# Side-chain swaps in a minibinder against a rhodanese domain

The site on this rhodanese domain-containing protein from Pseudomonadota posed a problem of mixed chemistry. Its largely helical surface placed tryptophan, leucine, isoleucine and several alanines among charged side chains of both signs. A binder had to cover the nonpolar parts while leaving the charges either paired or open to water.

Target sequence: MRPVTVPELRLWQGGALPHTLIDVRRAAARAADGTEIAGSRWEDPARWLDWKDEVAGDALVLLYCAHGQEISQGLAAALRAMGCDARHLLGGIAAWKAGEAPVADIETPSRQAAGGGD

The starting binder had 69 residues and faced the site with two helices: NDEDFPPEEQYKRRRIRMMLKMLKINFEKLVPYIDRLIKKGKSVEELKRKIEEFIRISKEVMEEFLPEL

A model of the two together, with the target as the first chain:
């Protein structure tokens, strides 16, 4: 399945296409970055078997990780195997930022605590 | 080493390595997932269906990354 490019996602974010945008970076990588693509929600890739059925019900799912490598590609393929229209973002959030596209700060103190505190 | 092969073969070898990494990660997640379902009291029939679903999903992921020969 062809990945989604940054310009394509920008068009979708502008209202061209309804979609569910999911950050599937590992918790540590997400915390170290401190930002996410605006409008995305995080789903822990370590727990993908727990959340896959809820996500697969959506009409169009776009997954991203740090660089668009095996995590987002593999989980998108897994969701496609369930019949979901699922794709990954080419180049991940790194490419999104390189294109100067909008991000949001991850400002949840209990999740951002150094050392993994509550 | 991959350097000993033509570029097209090097690409295929990288895809195999990526697939193996994903399979390892996915199997590592299956065991604790099934354990959580057992602790929730799911029936043996449901547990079997979930394992079969995981196997089917894994096979389709592998086929997408390594097209049928």
């Amino acid at each position: 399945m062809r990945p989604v490019t940054v310009p394509e996602l920008r068009l979708w974010q502008g209202g061209a296409l309804p979609h569910t945008l999911i950050d599937v970076r590992r918790a540590a990588a997400r915390a170290a970055d401190g930002t996410e693509i605006a409008g995305s929600r995080w789903e822990d890739p370590a727990r993908w078997l727990d959340w896959k059925d809820e996500v697969a019900g959506d009409a169009l799912v776009l997954l991203y990780c740090a660089h668009g490598q095996e995590i987002s590609q593999g989980l998108a393929a897994a969701l496609r195997a369930m019949g979901c229209d699922a794709r990954h973002l080419l180049g991940g959030i790194a490419a999104w930022k390189a294109g100067e596209a909008p991000v949001a700060d991850i400002e949840t103190p209990s999740r951002q605590a150094a050392g993994g505190g509550d | 080493n991959d350097e000993d092969f033509p570029p097209e073969e090097q690409y295929k070898r990288r895809r195999i390595r990526m697939m193996l990494k994903m399979l390892k990660i996915n199997f590592e997640k299956l065991v604790p997932y099934i354990d959580r379902l057992i602790k929730k009291g799911k029936s043996v029939e449901e547990l079997k269906r979930k394992i079969e679903e995981f196997i089917r999903i894994s096979k389709e992921v592998m086929e997408e990354f390594l097209p049928e020969l």

All structures and binding effects described here were computed, and none was measured in an experiment. Each design was made from, and compared with, the best one up to that point, called the reference.

## 1. Lysine in place of Glu60

Glu60, on the binder's second helix, rested against target Ala81. After the swap to lysine, the binder was predicted to hold the target more tightly than the starting design did, and it became the reference. Lys60 still touched Ala81, while binder Arg56 lost its hydrogen bond to that residue's backbone. These contacts did not explain the gain, though a longer-range effect of reversing the charge was possible.

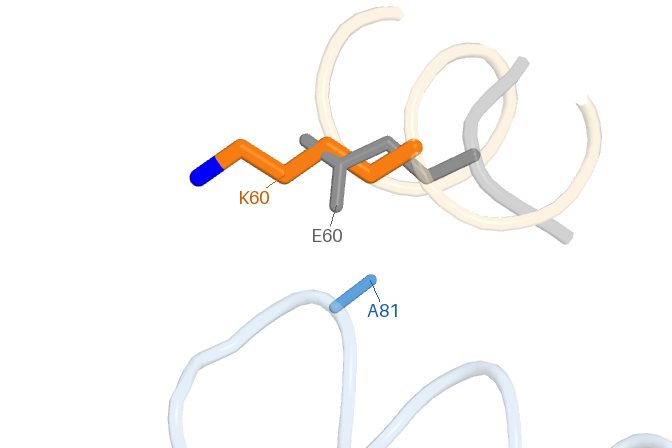
Lysine (orange) in place of Glu60 (gray), with target Ala81 in blue. These views use one predicted model apiece and draw its polar contacts as dashes; the text follows the consensus of the predictions, so the two can differ.

## 2. Aspartate in place of Glu53

Binder Glu53, also on the second helix, formed a salt bridge with target Lys52 and lay near the like charge of target Asp53. The prediction placed the aspartate version level with the reference, and it was not kept. The shorter acid had the same attraction and repulsion, suggesting that reach mattered little here.

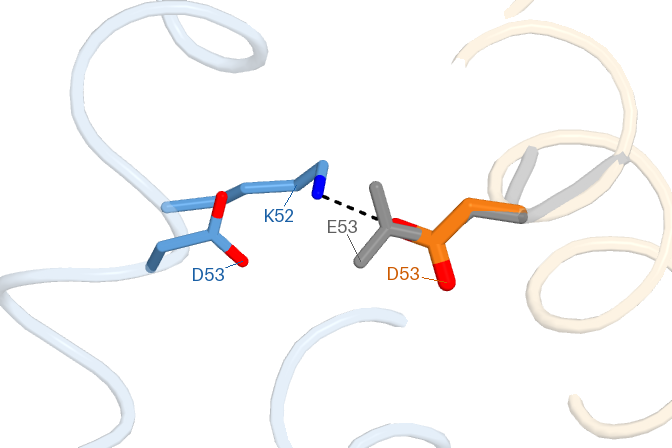
Aspartate in place of binder Glu53, beside target Lys52 and Asp53.

## 3. Glutamine in place of Tyr33

Tyr33, on the binder's first helix, lay against target Leu49 and Asp50. When glutamine was modeled there, the complex was greatly destabilized, so tyrosine stayed. The new residue could not be placed reliably. A flexible amide was probably a poor substitute for a broad ring covering the leucine.

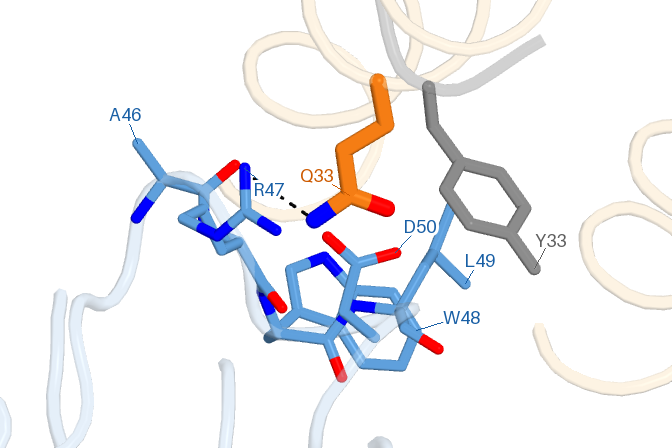
Glutamine in place of Tyr33, with the target stretch from Ala46 to Asp50.

## 4. Phenylalanine in place of Ile25

Ile25, on the binder's first helix, touched target Glu70 and Ile71. With phenylalanine there, binding was expected to strengthen greatly, and this design became the reference. The ring kept contact with Ile71, left Glu70 and reached target loop residues Arg26 and Pro45. Binder Met18 also met target Gln69, and binder Asn26 gained a backbone hydrogen bond to target Trp48. The larger, flat side chain likely filled space that isoleucine could not reach.

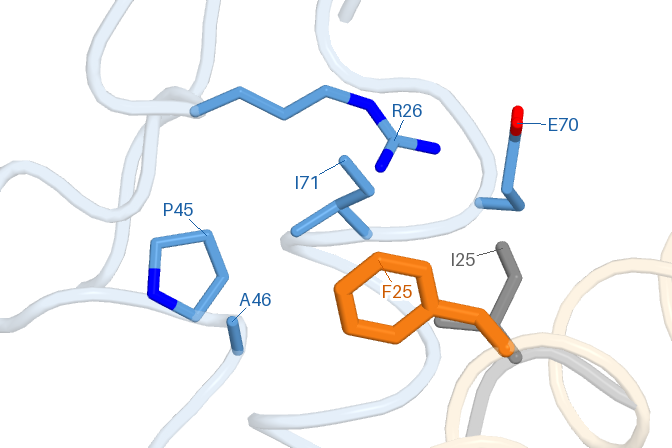
Phenylalanine in place of Ile25, among target Arg26, Pro45, Glu70 and Ile71.

## 5. Arginine in place of Phe25

Binder Phe25 sat against target Arg26, Pro45 and Ile71. After the swap to arginine, the predicted hold was far looser than that of the reference. Arg25 touched Ile71 and formed a salt bridge with target Glu70, but brought positive charge close to Arg26. Binder Met18 and Lys21 also lost their packing against Glu70. The new ion pair apparently could not make up for the repulsion and the missing ring.

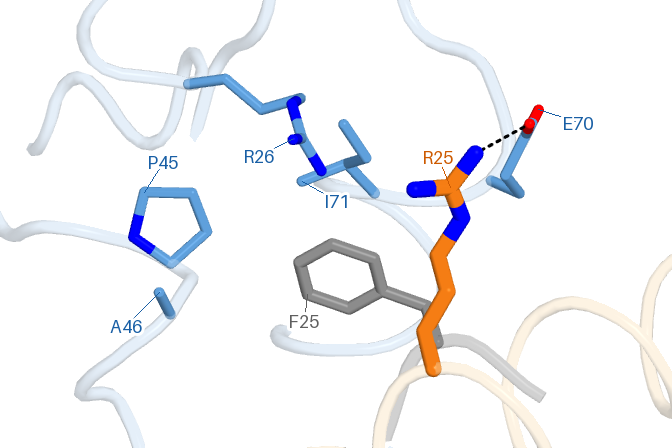
Arginine in place of Phe25, with target Arg26, Pro45, Glu70 and Ile71.

## 6. Isoleucine in place of Phe25, tryptophan in place of Phe65

Binder Phe25 spanned target Arg26, Pro45 and Ile71, whereas Phe65, on the binder's second helix, only grazed target Ala77 and Arg80. The double swap was computed to fall far below the reference. Ile25 returned to target Glu70 and Ile71, and Trp65 brushed target Gln73, which binder Met18 no longer touched. Undoing the swap of design 4 could account for the drop, leaving the effect of tryptophan uncertain.

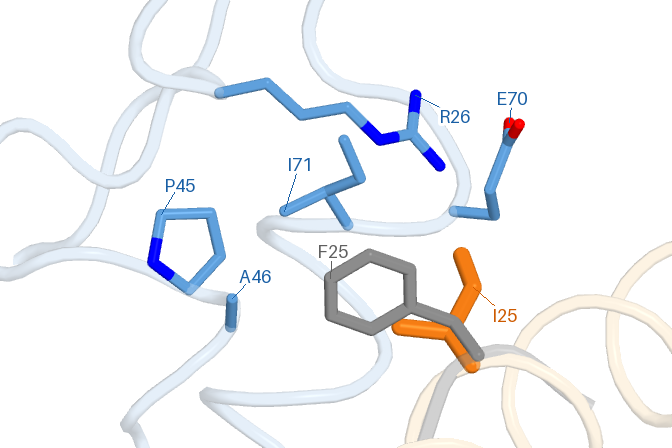
Isoleucine in place of Phe25, near target Arg26, Pro45, Glu70 and Ile71.

## 7. Alanine in place of Phe25

This swap cut the binder side chain that met target Arg26, Pro45 and Ile71 down to a methyl group. The modeled complex was destabilized, and phenylalanine stayed. Ala25 scarcely reached target Glu70, and binder Met18 lost contact with target Gln69. The penalty was smaller than with arginine, suggesting that a gap cost less than an ill-suited side chain.

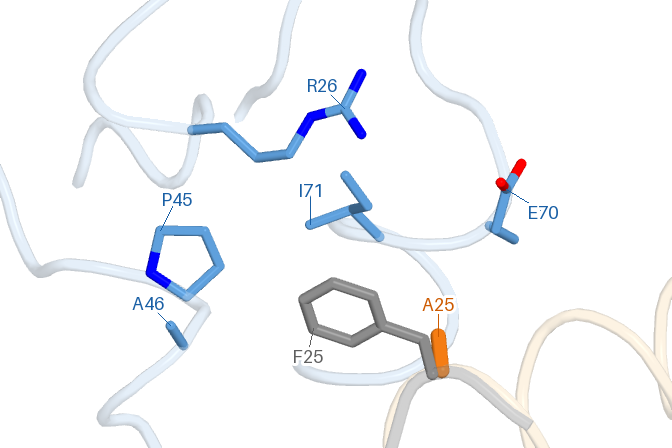
Alanine in place of Phe25, with target Arg26, Pro45, Glu70 and Ile71.

## 8. Alanine in place of Met22

Met22, on the binder's first helix, lay across target Glu70, Gln73 and Gly74. With alanine there, binding was expected to remain about the same, and the reference stood. Ala22 only skimmed Glu70 and Gly74, but binder Val61 gained contact with target Ala78, and binder Glu64 with target Ala77 and Arg80. Closer packing by the second helix may have offset the loss.

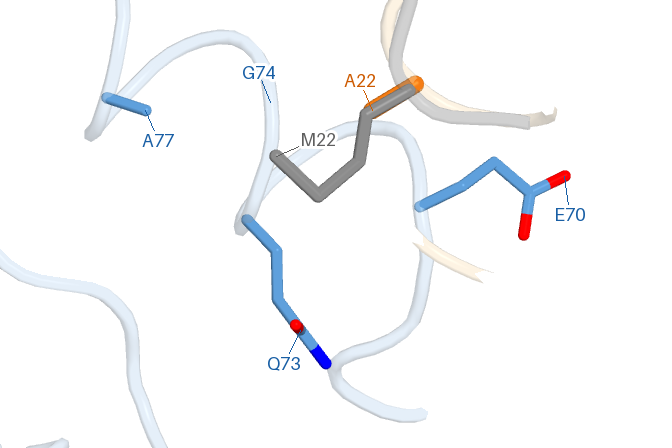
Alanine in place of Met22, facing target Glu70, Gln73, Gly74 and Ala77.

## 9. Serine in place of Tyr33, glutamine in place of Arg36

Binder Tyr33 covered target Leu49 and Asp50. One turn along the helix, Arg36 formed a salt bridge with Asp50 and leaned on target Arg47 despite their like charges. When both swaps were modeled, the complex was far less stable than the reference. Neither new residue had a dependable position. Losing both ring and salt bridge was a plausible cause, but their shares could not be separated.

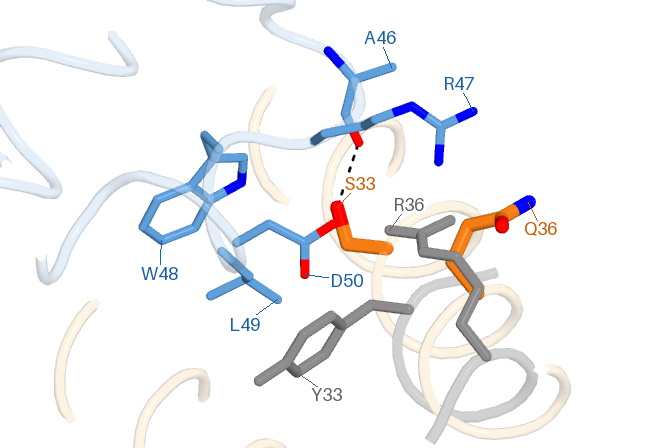
Serine in place of Tyr33 and glutamine in place of Arg36, with target Arg47, Leu49 and Asp50.

## 10. Isoleucine in place of Met62

Met62, on the binder's second helix, made no lasting contact with the target. After the swap, the binder was predicted to hold on about as tightly as the reference, and methionine stayed. Isoleucine did not engage the target either, consistent with a mild change outside the interface.

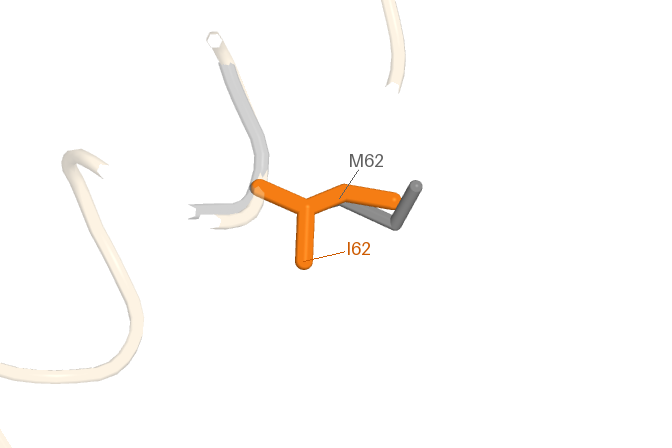
Isoleucine in place of Met62, with no target residue near enough to draw.

## 11. Valine in place of Tyr33, isoleucine in place of Val61

Binder Tyr33 touched target Leu49 and Asp50, and Val61, on the binder's second helix, touched target Ala77. The prediction put this pair of swaps far below the reference. Ile61 added target Ala78 and binder Phe25 added target Leu75, but Val33 retained only Leu49. Binder Asn26 lost its backbone hydrogen bond to target Trp48, and binder Arg36 its packing against target Arg47. Design 3 made the missing tyrosine the likelier cause, although neither swap was tried alone.

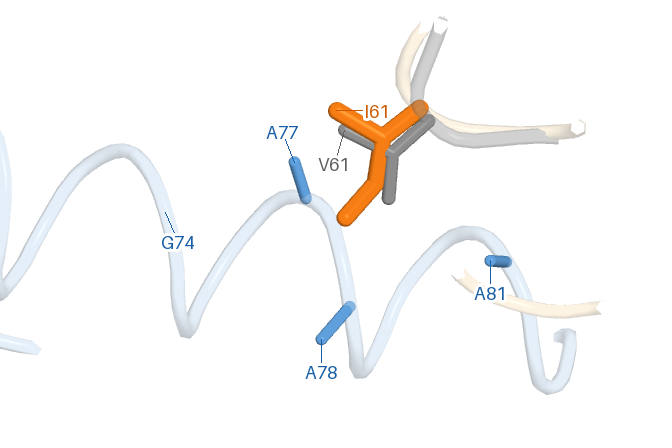
Isoleucine in place of Val61, beside target Gly74, Ala77, Ala78 and Ala81.

## 12. Leucine in place of Met22

Binder Met22 contacted target Glu70, Gln73 and Gly74. With leucine substituted, binding was expected to weaken, and the swap was dropped. Leu22 missed Gln73, binder Met18 lost target Gln69 and Gln73, and binder Lys21 stopped packing against Glu70. Since alanine had been tolerated, the trouble probably lay in leucine's branched bulk disturbing its neighbors.

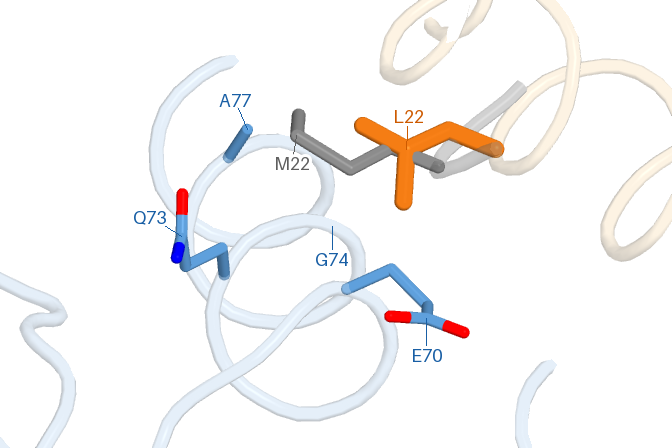
Leucine in place of Met22, with target Glu70, Gln73, Gly74 and Ala77.

## 13. Glutamine in place of Lys29

Lys29, on the binder's first helix, rested on target Ala46 and Trp48, near the like charge of target Arg26. When glutamine was modeled, the stability of the complex was essentially unaffected, and lysine stayed. Gln29 preserved that packing without the repulsion, but binder Leu30 lost contact with target Leu49. The effects may have been small, or may have canceled.

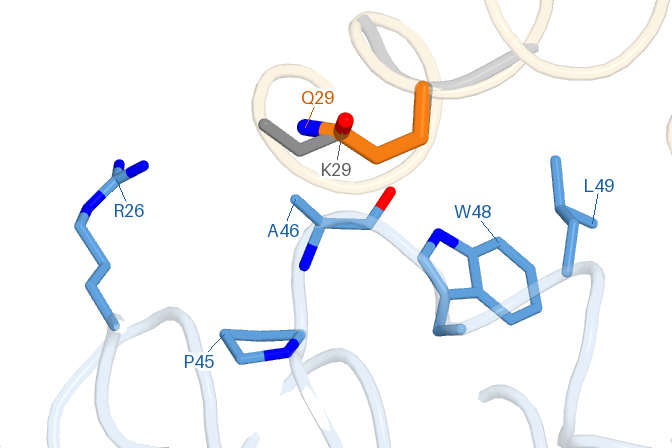
Glutamine in place of Lys29, near target Arg26, Ala46, Trp48 and Leu49.

## 14. Aspartate in place of Arg36

Binder Arg36 paired with target Asp50 while lying against the positively charged target Arg47. After the swap to aspartate, the binder was predicted to hold on more loosely than the reference. Asp36 made no steady contact, and binder Asn26 lost hydrogen bonds to target Trp48 and Gly74. The acid gave up the salt bridge and was probably too short to form another with Arg47.

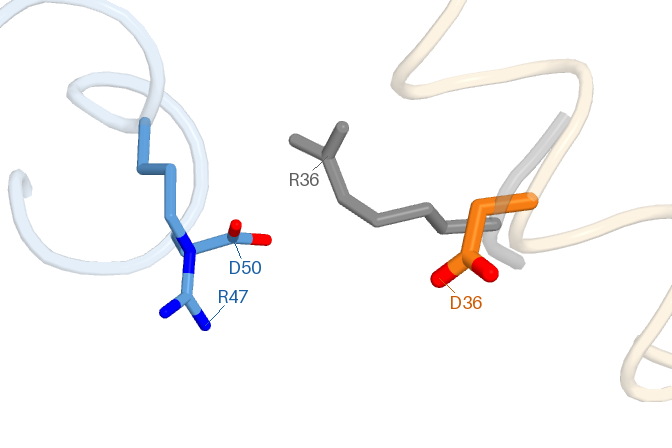
Aspartate in place of Arg36, with target Arg47 and Asp50.

## 15. Arginine in place of Lys60

Binder Lys60 touched target Ala81. The arginine version was computed to be level with the reference and was not kept. Arg60 maintained that contact and added a hydrogen bond to the Ala81 backbone, while binder Phe25 lost its packing against target Arg26. Either positive side chain seemed to suit the position, with no net benefit from the added bond.

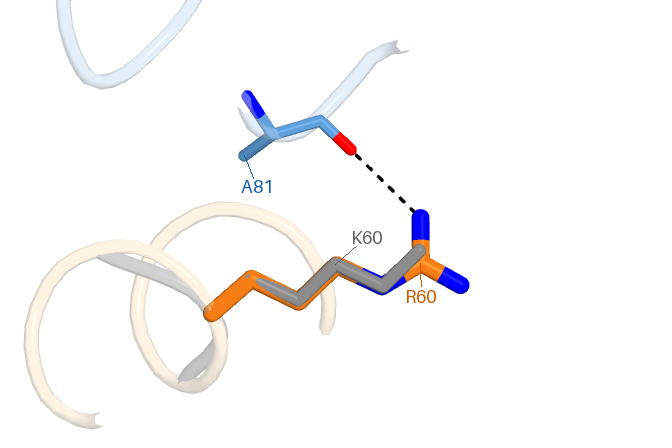
Arginine in place of Lys60, beside target Ala81.

## 16. Isoleucine in place of Phe25, lysine in place of Arg36

Binder Phe25 met target Arg26, Pro45 and Ile71, and binder Arg36 met target Arg47 and Asp50. With both swaps applied, binding was expected to weaken sharply, and the reference stood. Ile25 had no steady partner, and binder Met18 and Met22 lost target Gln69 and Glu70, respectively. Lys36 kept the salt bridge and remained near Arg47 without packing against it. Earlier designs pointed to the lost ring as the probable cause, leaving lysine's effect unresolved.

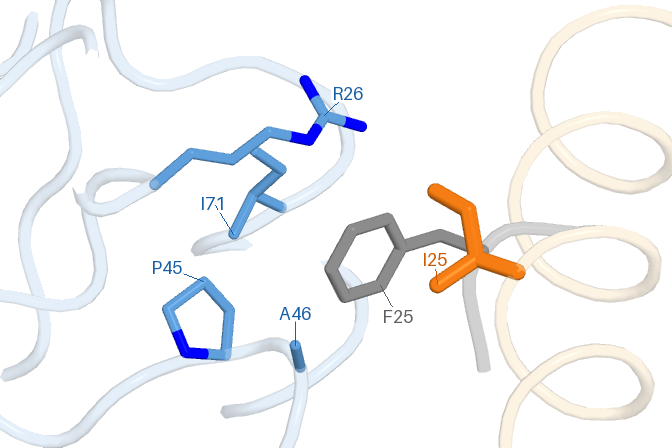
Isoleucine in place of Phe25, with target Arg26, Pro45, Ala46 and Ile71.

## 17. Alanine in place of Met22, serine in place of Pro67

Binder Met22 lay on target Glu70, Gln73 and Gly74, while Pro67, near the end of the binder's second helix, had no steady target contact. When the pair was modeled, the complex was stabilized, and this design became the reference. Ala22 touched Glu70, binder Arg15 gained a hydrogen bond to Gln73, and binder Val61 reached target Ala78. Ser67 made no lasting contact. Because alanine alone had been neutral in design 8, serine appeared to contribute, alone or in combination, perhaps by restoring the backbone hydrogen-bond donor that proline lacks.

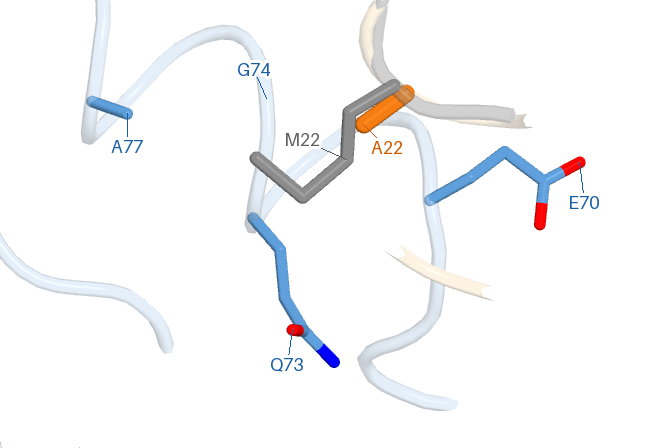
Alanine in place of Met22, near target Glu70, Gln73, Gly74 and Ala77.

## 18. Histidine in place of Asn26

Asn26, on the binder's first helix, lay against target Trp48, made a backbone hydrogen bond to it, and bonded to the backbone of target Gly74. After the swap, the predicted hold was about as tight as that of the reference, and asparagine stayed. His26 touched both residues but kept only the Gly74 bond. Binder Lys50 gained a salt bridge with target Asp53, while binder Ala22 and Phe65 lost target Glu70 and Ala77, respectively. Gains and losses apparently balanced.

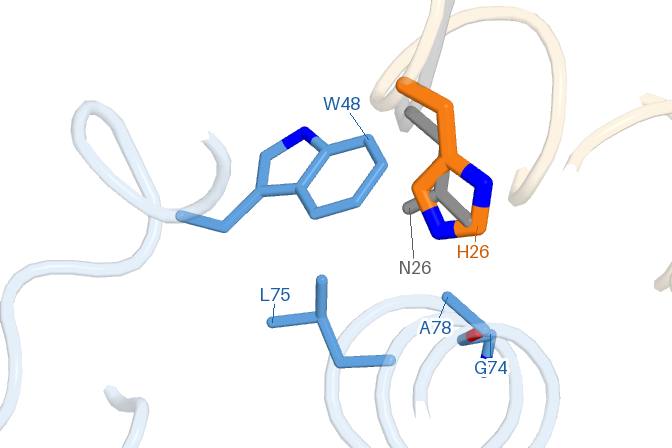
Histidine in place of Asn26, among target Trp48, Gly74, Leu75 and Ala78.

## The final design and what the target favored

Design 17 was the best overall and was predicted to bind far better than the start. It carried alanine in place of Met22, phenylalanine in place of Ile25, lysine in place of Glu60 and serine in place of Pro67.

Final sequence: NDEDFPPEEQYKRRRIRMMLKALKFNFEKLVPYIDRLIKKGKSVEELKRKIEEFIRISKKVMEEFLSEL

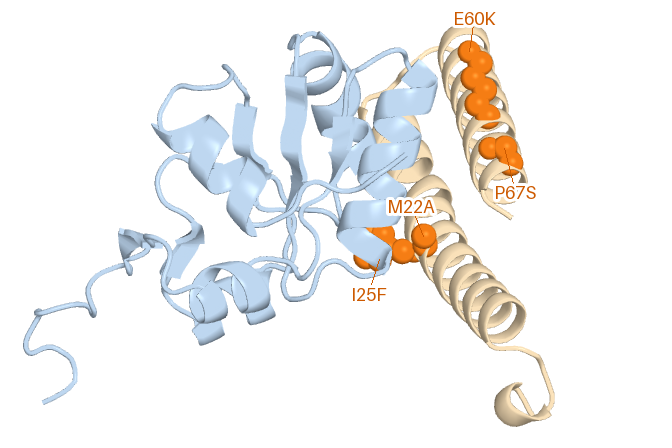
The final complex, with the target pale blue, the binder pale orange and the side chains that differ from the start as orange spheres.

Above all, the predictions favored aromatic rings on the binder's first helix: Phe25 against target Arg26, Pro45 and Ile71, and Tyr33 over target Leu49 and Asp50. Between them, target Trp48 accepted asparagine or histidine at binder position 26 and lysine or glutamine at 29. Binder Arg36 supplied a long, positive partner for target Asp50.

On the second helix, binder Phe54, Ile57 and Val61 covered nonpolar surface including target Leu49, Ala77, Ala78 and Met82, though none was swapped alone. The predictions favored a positive side chain over glutamate at binder position 60, and alanine at 22 together with serine at 67. They argued against giving up either first-helix ring, even for a new salt bridge at 25, and against aspartate at 36 or leucine at 22.